The nanobody studied here covered an exposed stretch of β-strands on a DUF4286 family protein from Riemerella anatipestifer, together with the helical surface on one side and the loops on the other. All structures and binding effects described were inferred by computation, and none was observed experimentally.

Target sequence: MSILSLTFHCEQGSISEWKTYFKDGIINYHKETLNLKHYIASEVETDRLQEGTNFNLLLIFETIEDRTIFIKNELPNITTEVEKIFSDRVLIFATLLNPTAYNI

Starting nanobody sequence: QVKLEESGGGSVQAGGSLRLSCAASGHIYSDSIMGWFRQVPGKEREGVARILSNIGLTWYADSVRDRFTISQDNAKNTVYLQMNSLKLEDTAIYYCTLVTLDPDRGGLPYYVWGQGTQVTVSS

Here is the predicted structure of the unmutated complex.
């Protein structure tokens, strides 16, 4: 089991548009074309909304190899699409996680 | 704190090439984004190129796509901007940037800026 954690920082003015895009486009379209075991999409809680909001996507893979293939072949398509629509109004951060324990 | 040191700016004729370097020092998170902005005096800074340091994924502004290449040397915490086929409109101050999410501010972006390096393209 391996995880790619994507954090999308959305500027205040882009949050509503991002929510629609995040729910209806990016996950559903790419899920069907990928060897993706599971995902969890979340809005990060914050009390500083005037400076933007973070959204997180945990992509869960069976193996580190599957995660590596996704990063090479599919992630560039996702980030390019986000950057075409939102430019620098959405920043994308990627963190590699290797689970040490899980109960799901 | 993180410190950025730029180098490699200068003057070149149109059609020429330059390579910018930016060395980062201090405590650097592996999921930081490094990149370049540029500014023409009297105008807002604009993004030029970015790299997600831990996975090597890149982004380019449309105005520089296919002419500029961002790359990194992770062992040295250094990013490079190879600038080919330079045009008069590429004349600007180029700033290296590093951005990370600040856990003390609920994950808001925190930017570190270099001092800037002048690039001048002449005909």
């Amino acid at each position: 089991m391996s995880i790619l954690s994507l954090t999308f920082h959305c500027e205040q003015g882009s949050i509503s548009e991002w929510k629609t895009y995040f729910k209806d486009g990016i996950i559903n379209y790419h899920k069907e074309t990928l060897n993706l075991k599971h995902y969890i999409a979340s809005e990060v809680e914050t009390d500083r909304l005037q400076e933007g909001t973070n959204f997180n996507l945990l992509l869960i893979f069976e193996t580190i190899e599957d995660r590596t293939i996704f990063i090479k072949n599919e992630l560039p398509n996702i980030t390019t699409e986000v950057e075409k629509i939102f430019s620098d109004r959405v920043l994308i951060f990627a963190t590699l996680l290797n689970p040490t324990a899980y109960n799901i | 704190q993180v410190k950025l040191e730029e180098s490699g700016g200068g003057s070149v004729q149109a059609g020429g090439s330059l390579r910018l370097s930016c060395a980062a020092s201090g405590h650097i998170y592996s999921d930081s984004i490094m990149g370049w902005f540029r500014q023409v005096p009297g105008k807002e800074r604009e993004g030029v190129a970015r790299i997600l340091s831990n996975i090597g994924l890149t982004w380019y502004a449309d105005s520089v796509r296919d002419r500029f290449t961002i790359s990194q040397d992770n062992a040295k915490n250094t990013v490079y901007l190879q600038m080919n086929s330079l045009k008069l409109e590429d004349t600007a101050i180029y700033y290296c940037t590093l951005v990370t999410l600040d856990p003390d501010r609920g994950g808001l972006p925190y930017y570190v800026w270099g001092q800037g390096t002048q690039v001048t393209v002449s005909s």

Residues were numbered sequentially along each chain, without an antibody numbering scheme. The binder's CDR1 lay over target Phe93 and Thr95, CDR2 met the helical surface from Ile71 to Glu83, and CDR3 ran across Thr7, His9 and Leu91 towards the loop bearing Arg48. Each step altered the baseline, the best design so far, which was initially the starting nanobody.

The first step, R50Q/P109G, scored below the baseline. In CDR2, binder Arg50 had formed a salt bridge with target Glu83, whereas neutral glutamine only grazed Leu91. In CDR3, glycine gave up the proline ring's packing against target His9 and Leu91. Either loss could have outweighed the contacts gained elsewhere.

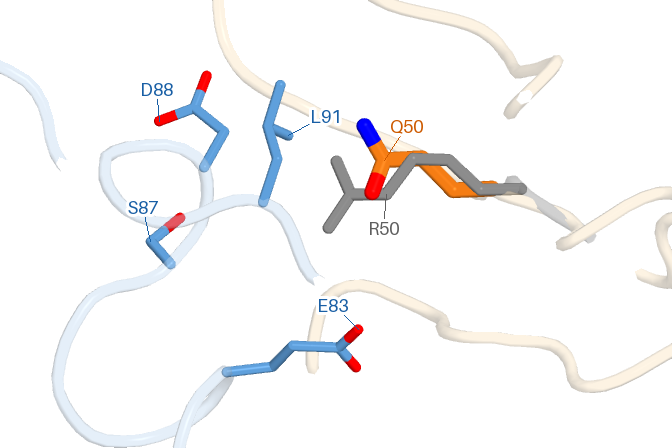
R50Q near target Glu83, Ser87, Asp88 and Leu91, with the old side chain gray, the new one orange and target residues blue. Only one of the repeated predictions is pictured each time, with dashes for its possible hydrogen bonds; a bond that most other predictions lack is treated as absent in the text.

I55W/W59R was predicted to bind much more weakly, and no reliable complex emerged. In CDR2, Ile55 had rested on target Ile71 and Leu96, and Trp59 on Glu83. Tryptophan may have been too bulky at 55, although the loss of the aromatic ring at 59 could also have mattered.

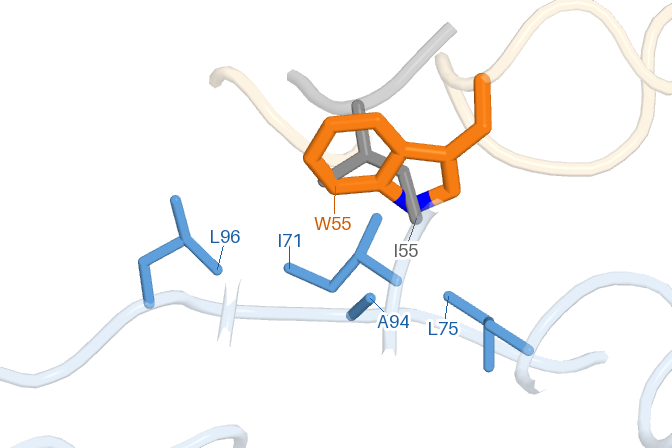
I55W beside target Ile71, Leu75, Ala94 and Leu96.

With L57Y/G107I, the design scored below the baseline. Binder Leu57 had spanned target Leu75, Pro76 and Thr79, but the flat tyrosine ring met only Thr79, suggesting a poorer fit to the helix. In CDR3, Ile107 kept the backbone hydrogen bond to target Asn54 and added packing on Val44 and Thr46.

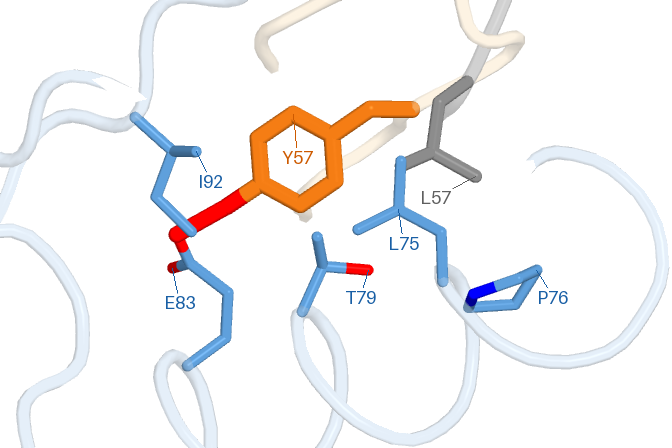
L57Y with target Leu75, Pro76, Thr79, Glu83 and Ile92.

I55V/P109V was predicted to bind more tightly and became the baseline. The shorter Val55 kept target Ile71 and exchanged Leu96 for Leu75 and Ala94, perhaps settling more closely between helix and strand. Val109 retained target His9, traded Leu91 for Phe93 and made a backbone hydrogen bond to Gln50. The two contributions could not be separated.

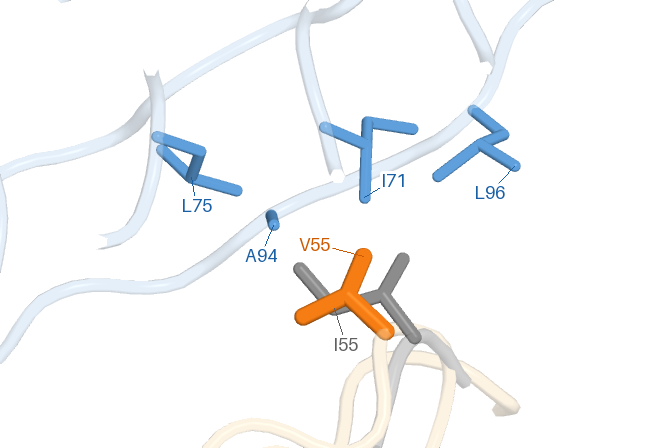
I55V among target Ile71, Leu75, Ala94 and Leu96.

L101V/Y111N scored far below this baseline and left the binding pose uncertain. Within CDR3, Leu101 had covered target Thr7 and Phe93, while Tyr111 lay against Leu91. Both replacements were smaller and plausibly covered less of the nonpolar strand surface.

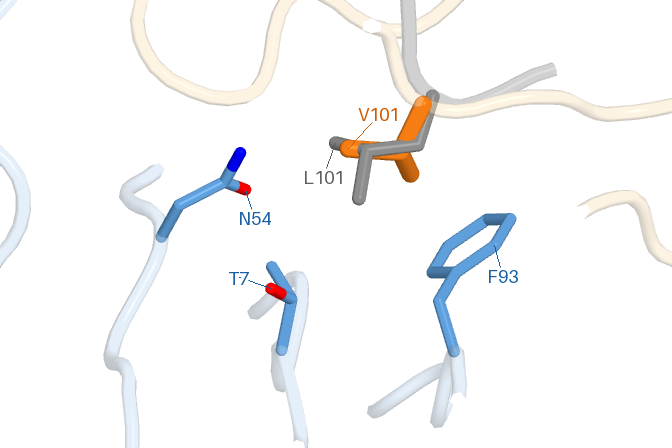
L101V near target Thr7, Asn54 and Phe93.

Much weaker binding was predicted for L57R/V109P, with no dependable placement on the target. Arginine brought a charge to the largely nonpolar patch of target Leu75, Pro76 and Thr79. Proline replaced the valine that touched His9 and Phe93 and bonded to Gln50, but it had been compatible with the starting complex, making arginine the likelier difficulty.

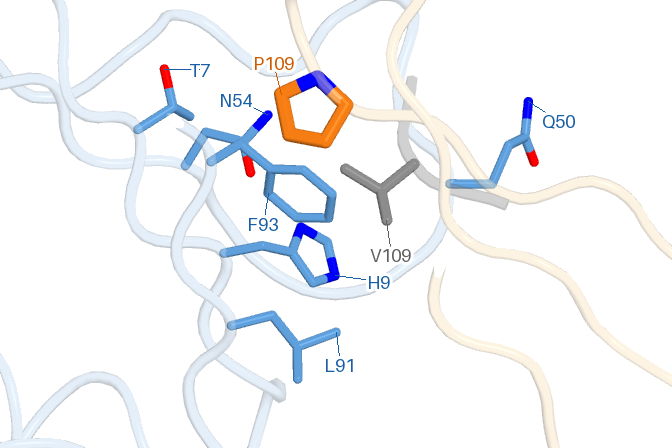
V109P with target Thr7, His9, Gln50, Asn54, Leu91 and Phe93.

D31H/V109Q fell far below the baseline in score and yielded no credible pose. Asp31 in CDR1 had hydrogen-bonded to target Thr95, a geometry that histidine might not have reproduced. Glutamine put a longer, polar side chain where Val109 had met target His9 and Phe93.

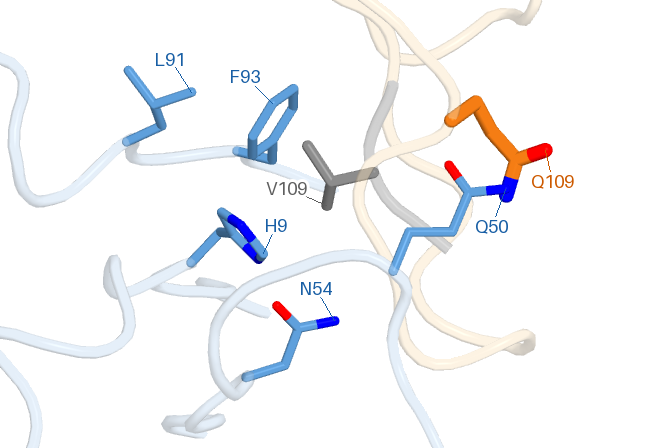
V109Q near target His9, Gln50, Asn54, Leu91 and Phe93.

The V109P/Y111P design was predicted to bind more weakly. Pro109 recovered the original packing on target His9 and Leu91, at the expense of Phe93 and the bond to Gln50. Pro111 made no lasting contact where tyrosine had reached Leu91, and it may also have constrained the CDR3 backbone.

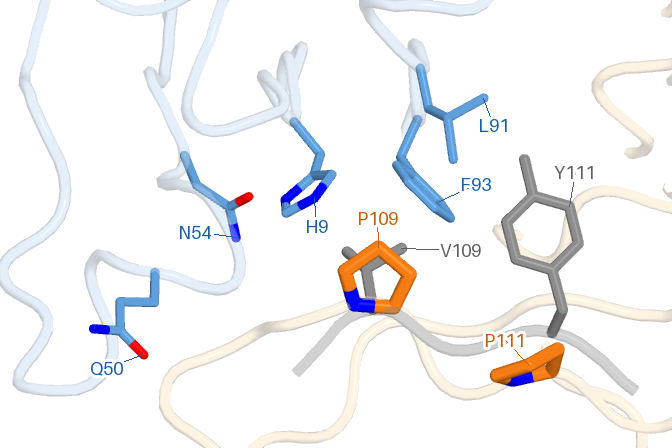
V109P/Y111P with target His9, Gln50, Asn54, Leu91 and Phe93.

L52I/N54S, both in CDR2, scored above the baseline and replaced it. Binder Leu52 had only brushed target Ile92, whereas the β-branched isoleucine packed against it. Ser54 preserved the asparagine's hydrogen bond to the backbone of target Ala94 with a smaller side chain. Together they probably fitted this strand more closely.

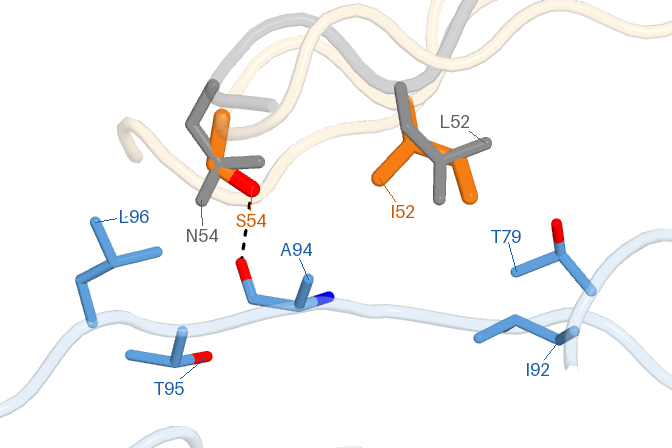
L52I/N54S beside target Thr79, Ile92, Ala94, Thr95 and Leu96.

For I33K/L101F, predicted binding was far weaker. In CDR1, Ile33 had lain on target Phe93, and lysine instead formed a salt bridge with Glu83. Phe101 kept the leucine's partners, target Thr7 and Phe93. The new ion pair may have been poor compensation for lost hydrophobic packing, though the larger ring at 101 could also have been costly.

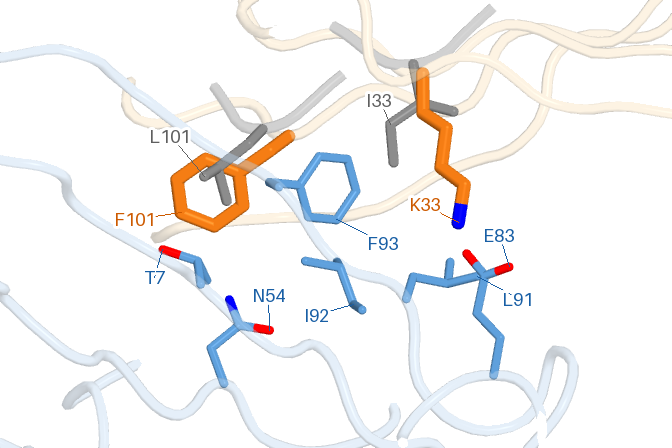
I33K/L101F with target Thr7, Asn54, Glu83, Leu91, Ile92 and Phe93.

V55Y/L108H scored well below the baseline, and the complex could not be modelled with confidence. Val55 had nestled among target Ile71, Leu75 and Ala94, while Leu108 in CDR3 rested on Gln50. As with tryptophan earlier, an aromatic residue at 55 accompanied loss of the pose, suggesting limited room, although neither was tested alone.

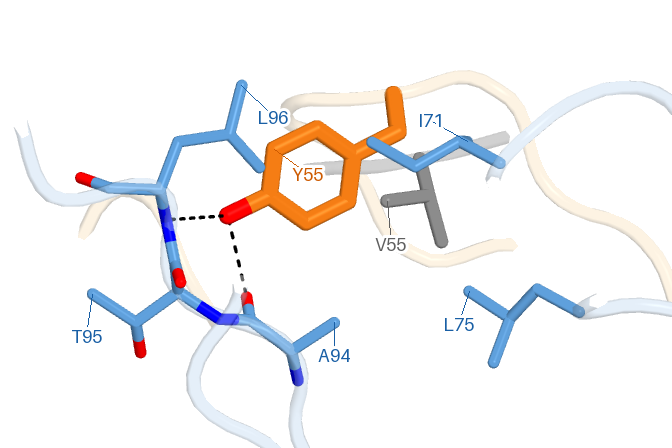
V55Y among target Ile71, Leu75, Ala94, Thr95 and Leu96.

D31S/Y111V was expected to bind far more weakly. Ser31 kept the hydrogen bond to target Thr95 but shifted its packing from that residue to Phe93. Val111 lost the tyrosine's hold on target Leu91. These modest differences did not fully explain so large a decline.

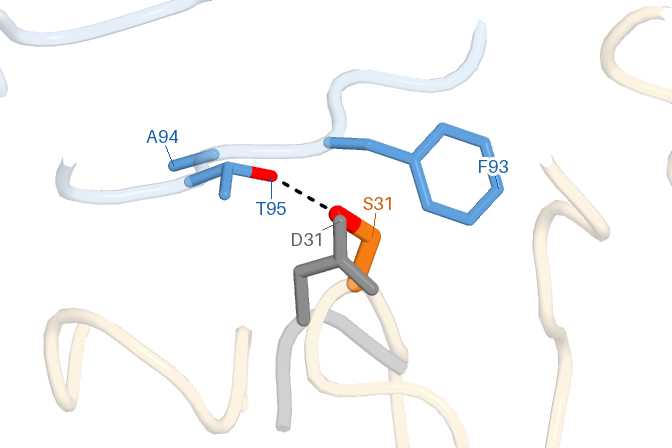
D31S beside target Phe93, Ala94 and Thr95.

The S54L/T100I design scored far below the baseline. Leu54 leaned on target Thr95, but its hydrocarbon side chain could not replace the serine's hydrogen bond to the Ala94 backbone. Position 100 in CDR3 scarcely reached target Phe93 with either residue, so the missing bond was the more apparent explanation.

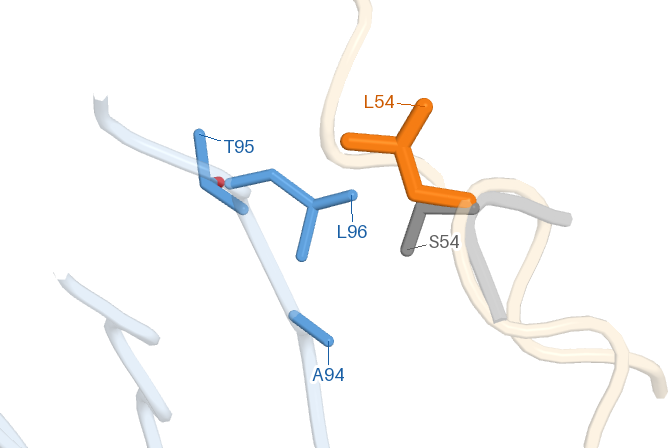
S54L beside target Ala94, Thr95 and Leu96.

L57R/Y111F gave much weaker predicted binding. Arg57 still lay along target Leu75 and Pro76 and now hydrogen-bonded to Thr79, but binder Arg50 lost its salt bridges to Glu83 and Asp88. Phe111 did not maintain the contact with target Leu91. The added positive charge may have disturbed the neighbouring ion pairs.

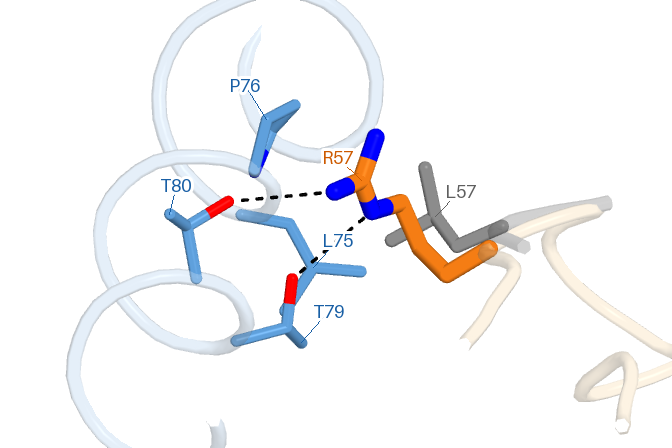
L57R along target Leu75, Pro76, Thr79 and Thr80.

T100D/L101H scored below the baseline. Asp100 remained at the fringe of target Phe93, while His101 kept Phe93 but lost the leucine's contact with Thr7, perhaps because a polar ring suited this surface less well. Elsewhere, binder Arg50 parted from target Asp88, and Leu108 from target Gln50.

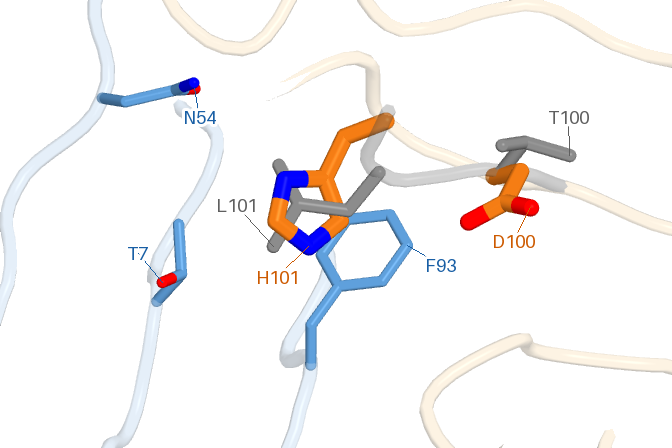
T100D/L101H near target Thr7, Asn54 and Phe93.

Tighter binding was predicted for T100I/V109P, which became the baseline. Ile100 still hardly touched target Phe93, and Pro109 kept His9 while exchanging Phe93 for Leu91. Binder Ile33 gained target Leu91, Leu101 gained His9, and the Gly106 backbone bonded to target Asn54, although Arg50, Leu108 and Tyr111 each lost a partner. Both changes had appeared in lower-scoring pairs, so the benefit probably depended on context, perhaps through a reseating of CDR3.

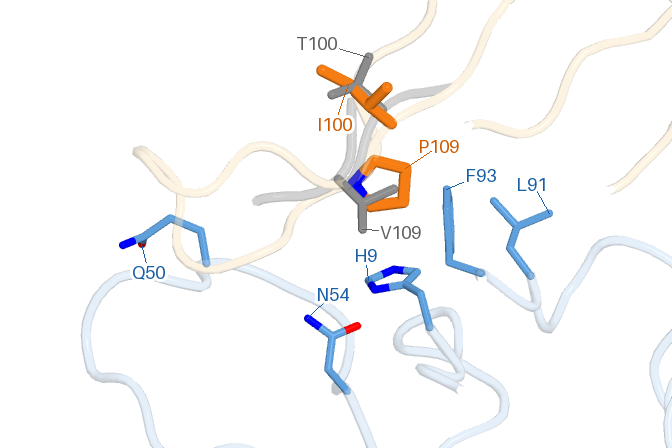
T100I/V109P with target His9, Gln50, Asn54, Leu91 and Phe93.

S54D/L108M scored far below that baseline. Asp54 lost the serine's hydrogen bond to the backbone of target Ala94, possibly because a carboxylate cannot donate one. Met108 kept the leucine's contact with target Leu49, but the new contacts of binder Ile33 and Gly106 disappeared.

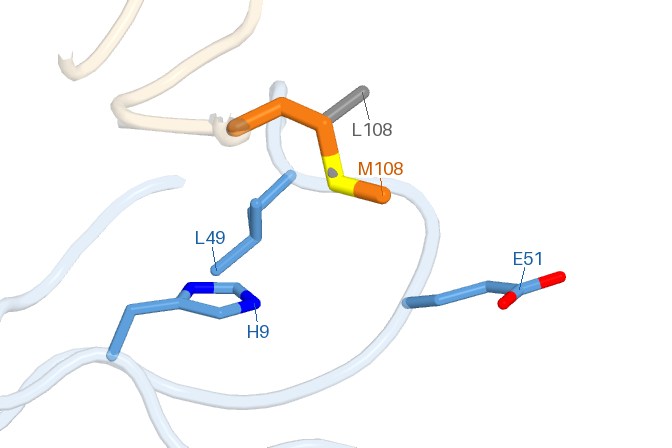
L108M near target His9, Leu49 and Glu51.

The best design was therefore the one reached with T100I/V109P. It differed from the start by L52I/N54S/I55V/T100I, position 109 having returned to proline. It scored far above the starting nanobody, and its interface was predicted with confidence.

Final nanobody sequence: QVKLEESGGGSVQAGGSLRLSCAASGHIYSDSIMGWFRQVPGKEREGVARIISSVGLTWYADSVRDRFTISQDNAKNTVYLQMNSLKLEDTAIYYCTLVILDPDRGGLPYYVWGQGTQVTVSS

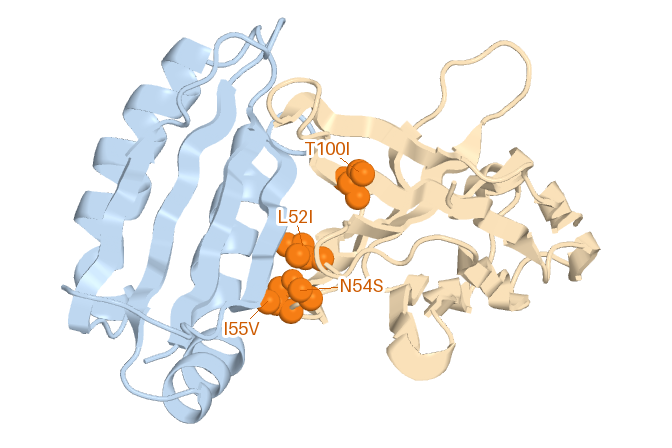
The final complex, with the target pale blue, the binder pale orange and the side chains differing from the start as orange spheres.

Overall, the predictions favored compact, nonpolar side chains over this target's strands and adjoining helix. Binder Ile33, Val99, Leu101 and Pro109 covered the surface formed by target Thr7, His9, Leu91 and Phe93, with valine also workable at 109. Ile52 met target Ile92, Val55 fitted among Ile71, Leu75 and Ala94, and Leu57 spanned Leu75, Pro76 and Thr79. At the edges, binder Trp59 rested on target Glu83 and Leu108 on Leu49.

The favored polar contacts were mainly hydrogen bonds: a small donor at binder position 54 for the target's Ala94 backbone, Asp31 for Thr95, and the backbone of Gly106 and Gly107 for target Asn54. Binder Arg50 ended up bonded to the backbone of target Ser87, so its earlier salt bridges appeared dispensable. The predictions disfavored designs with aromatics at 55, arginine or tyrosine at 57, lysine at 33, leucine or aspartate at 54, or any tested replacement of Leu101 or Tyr111. Because every change was made as part of a pair, these preferences remained inferences about individual positions.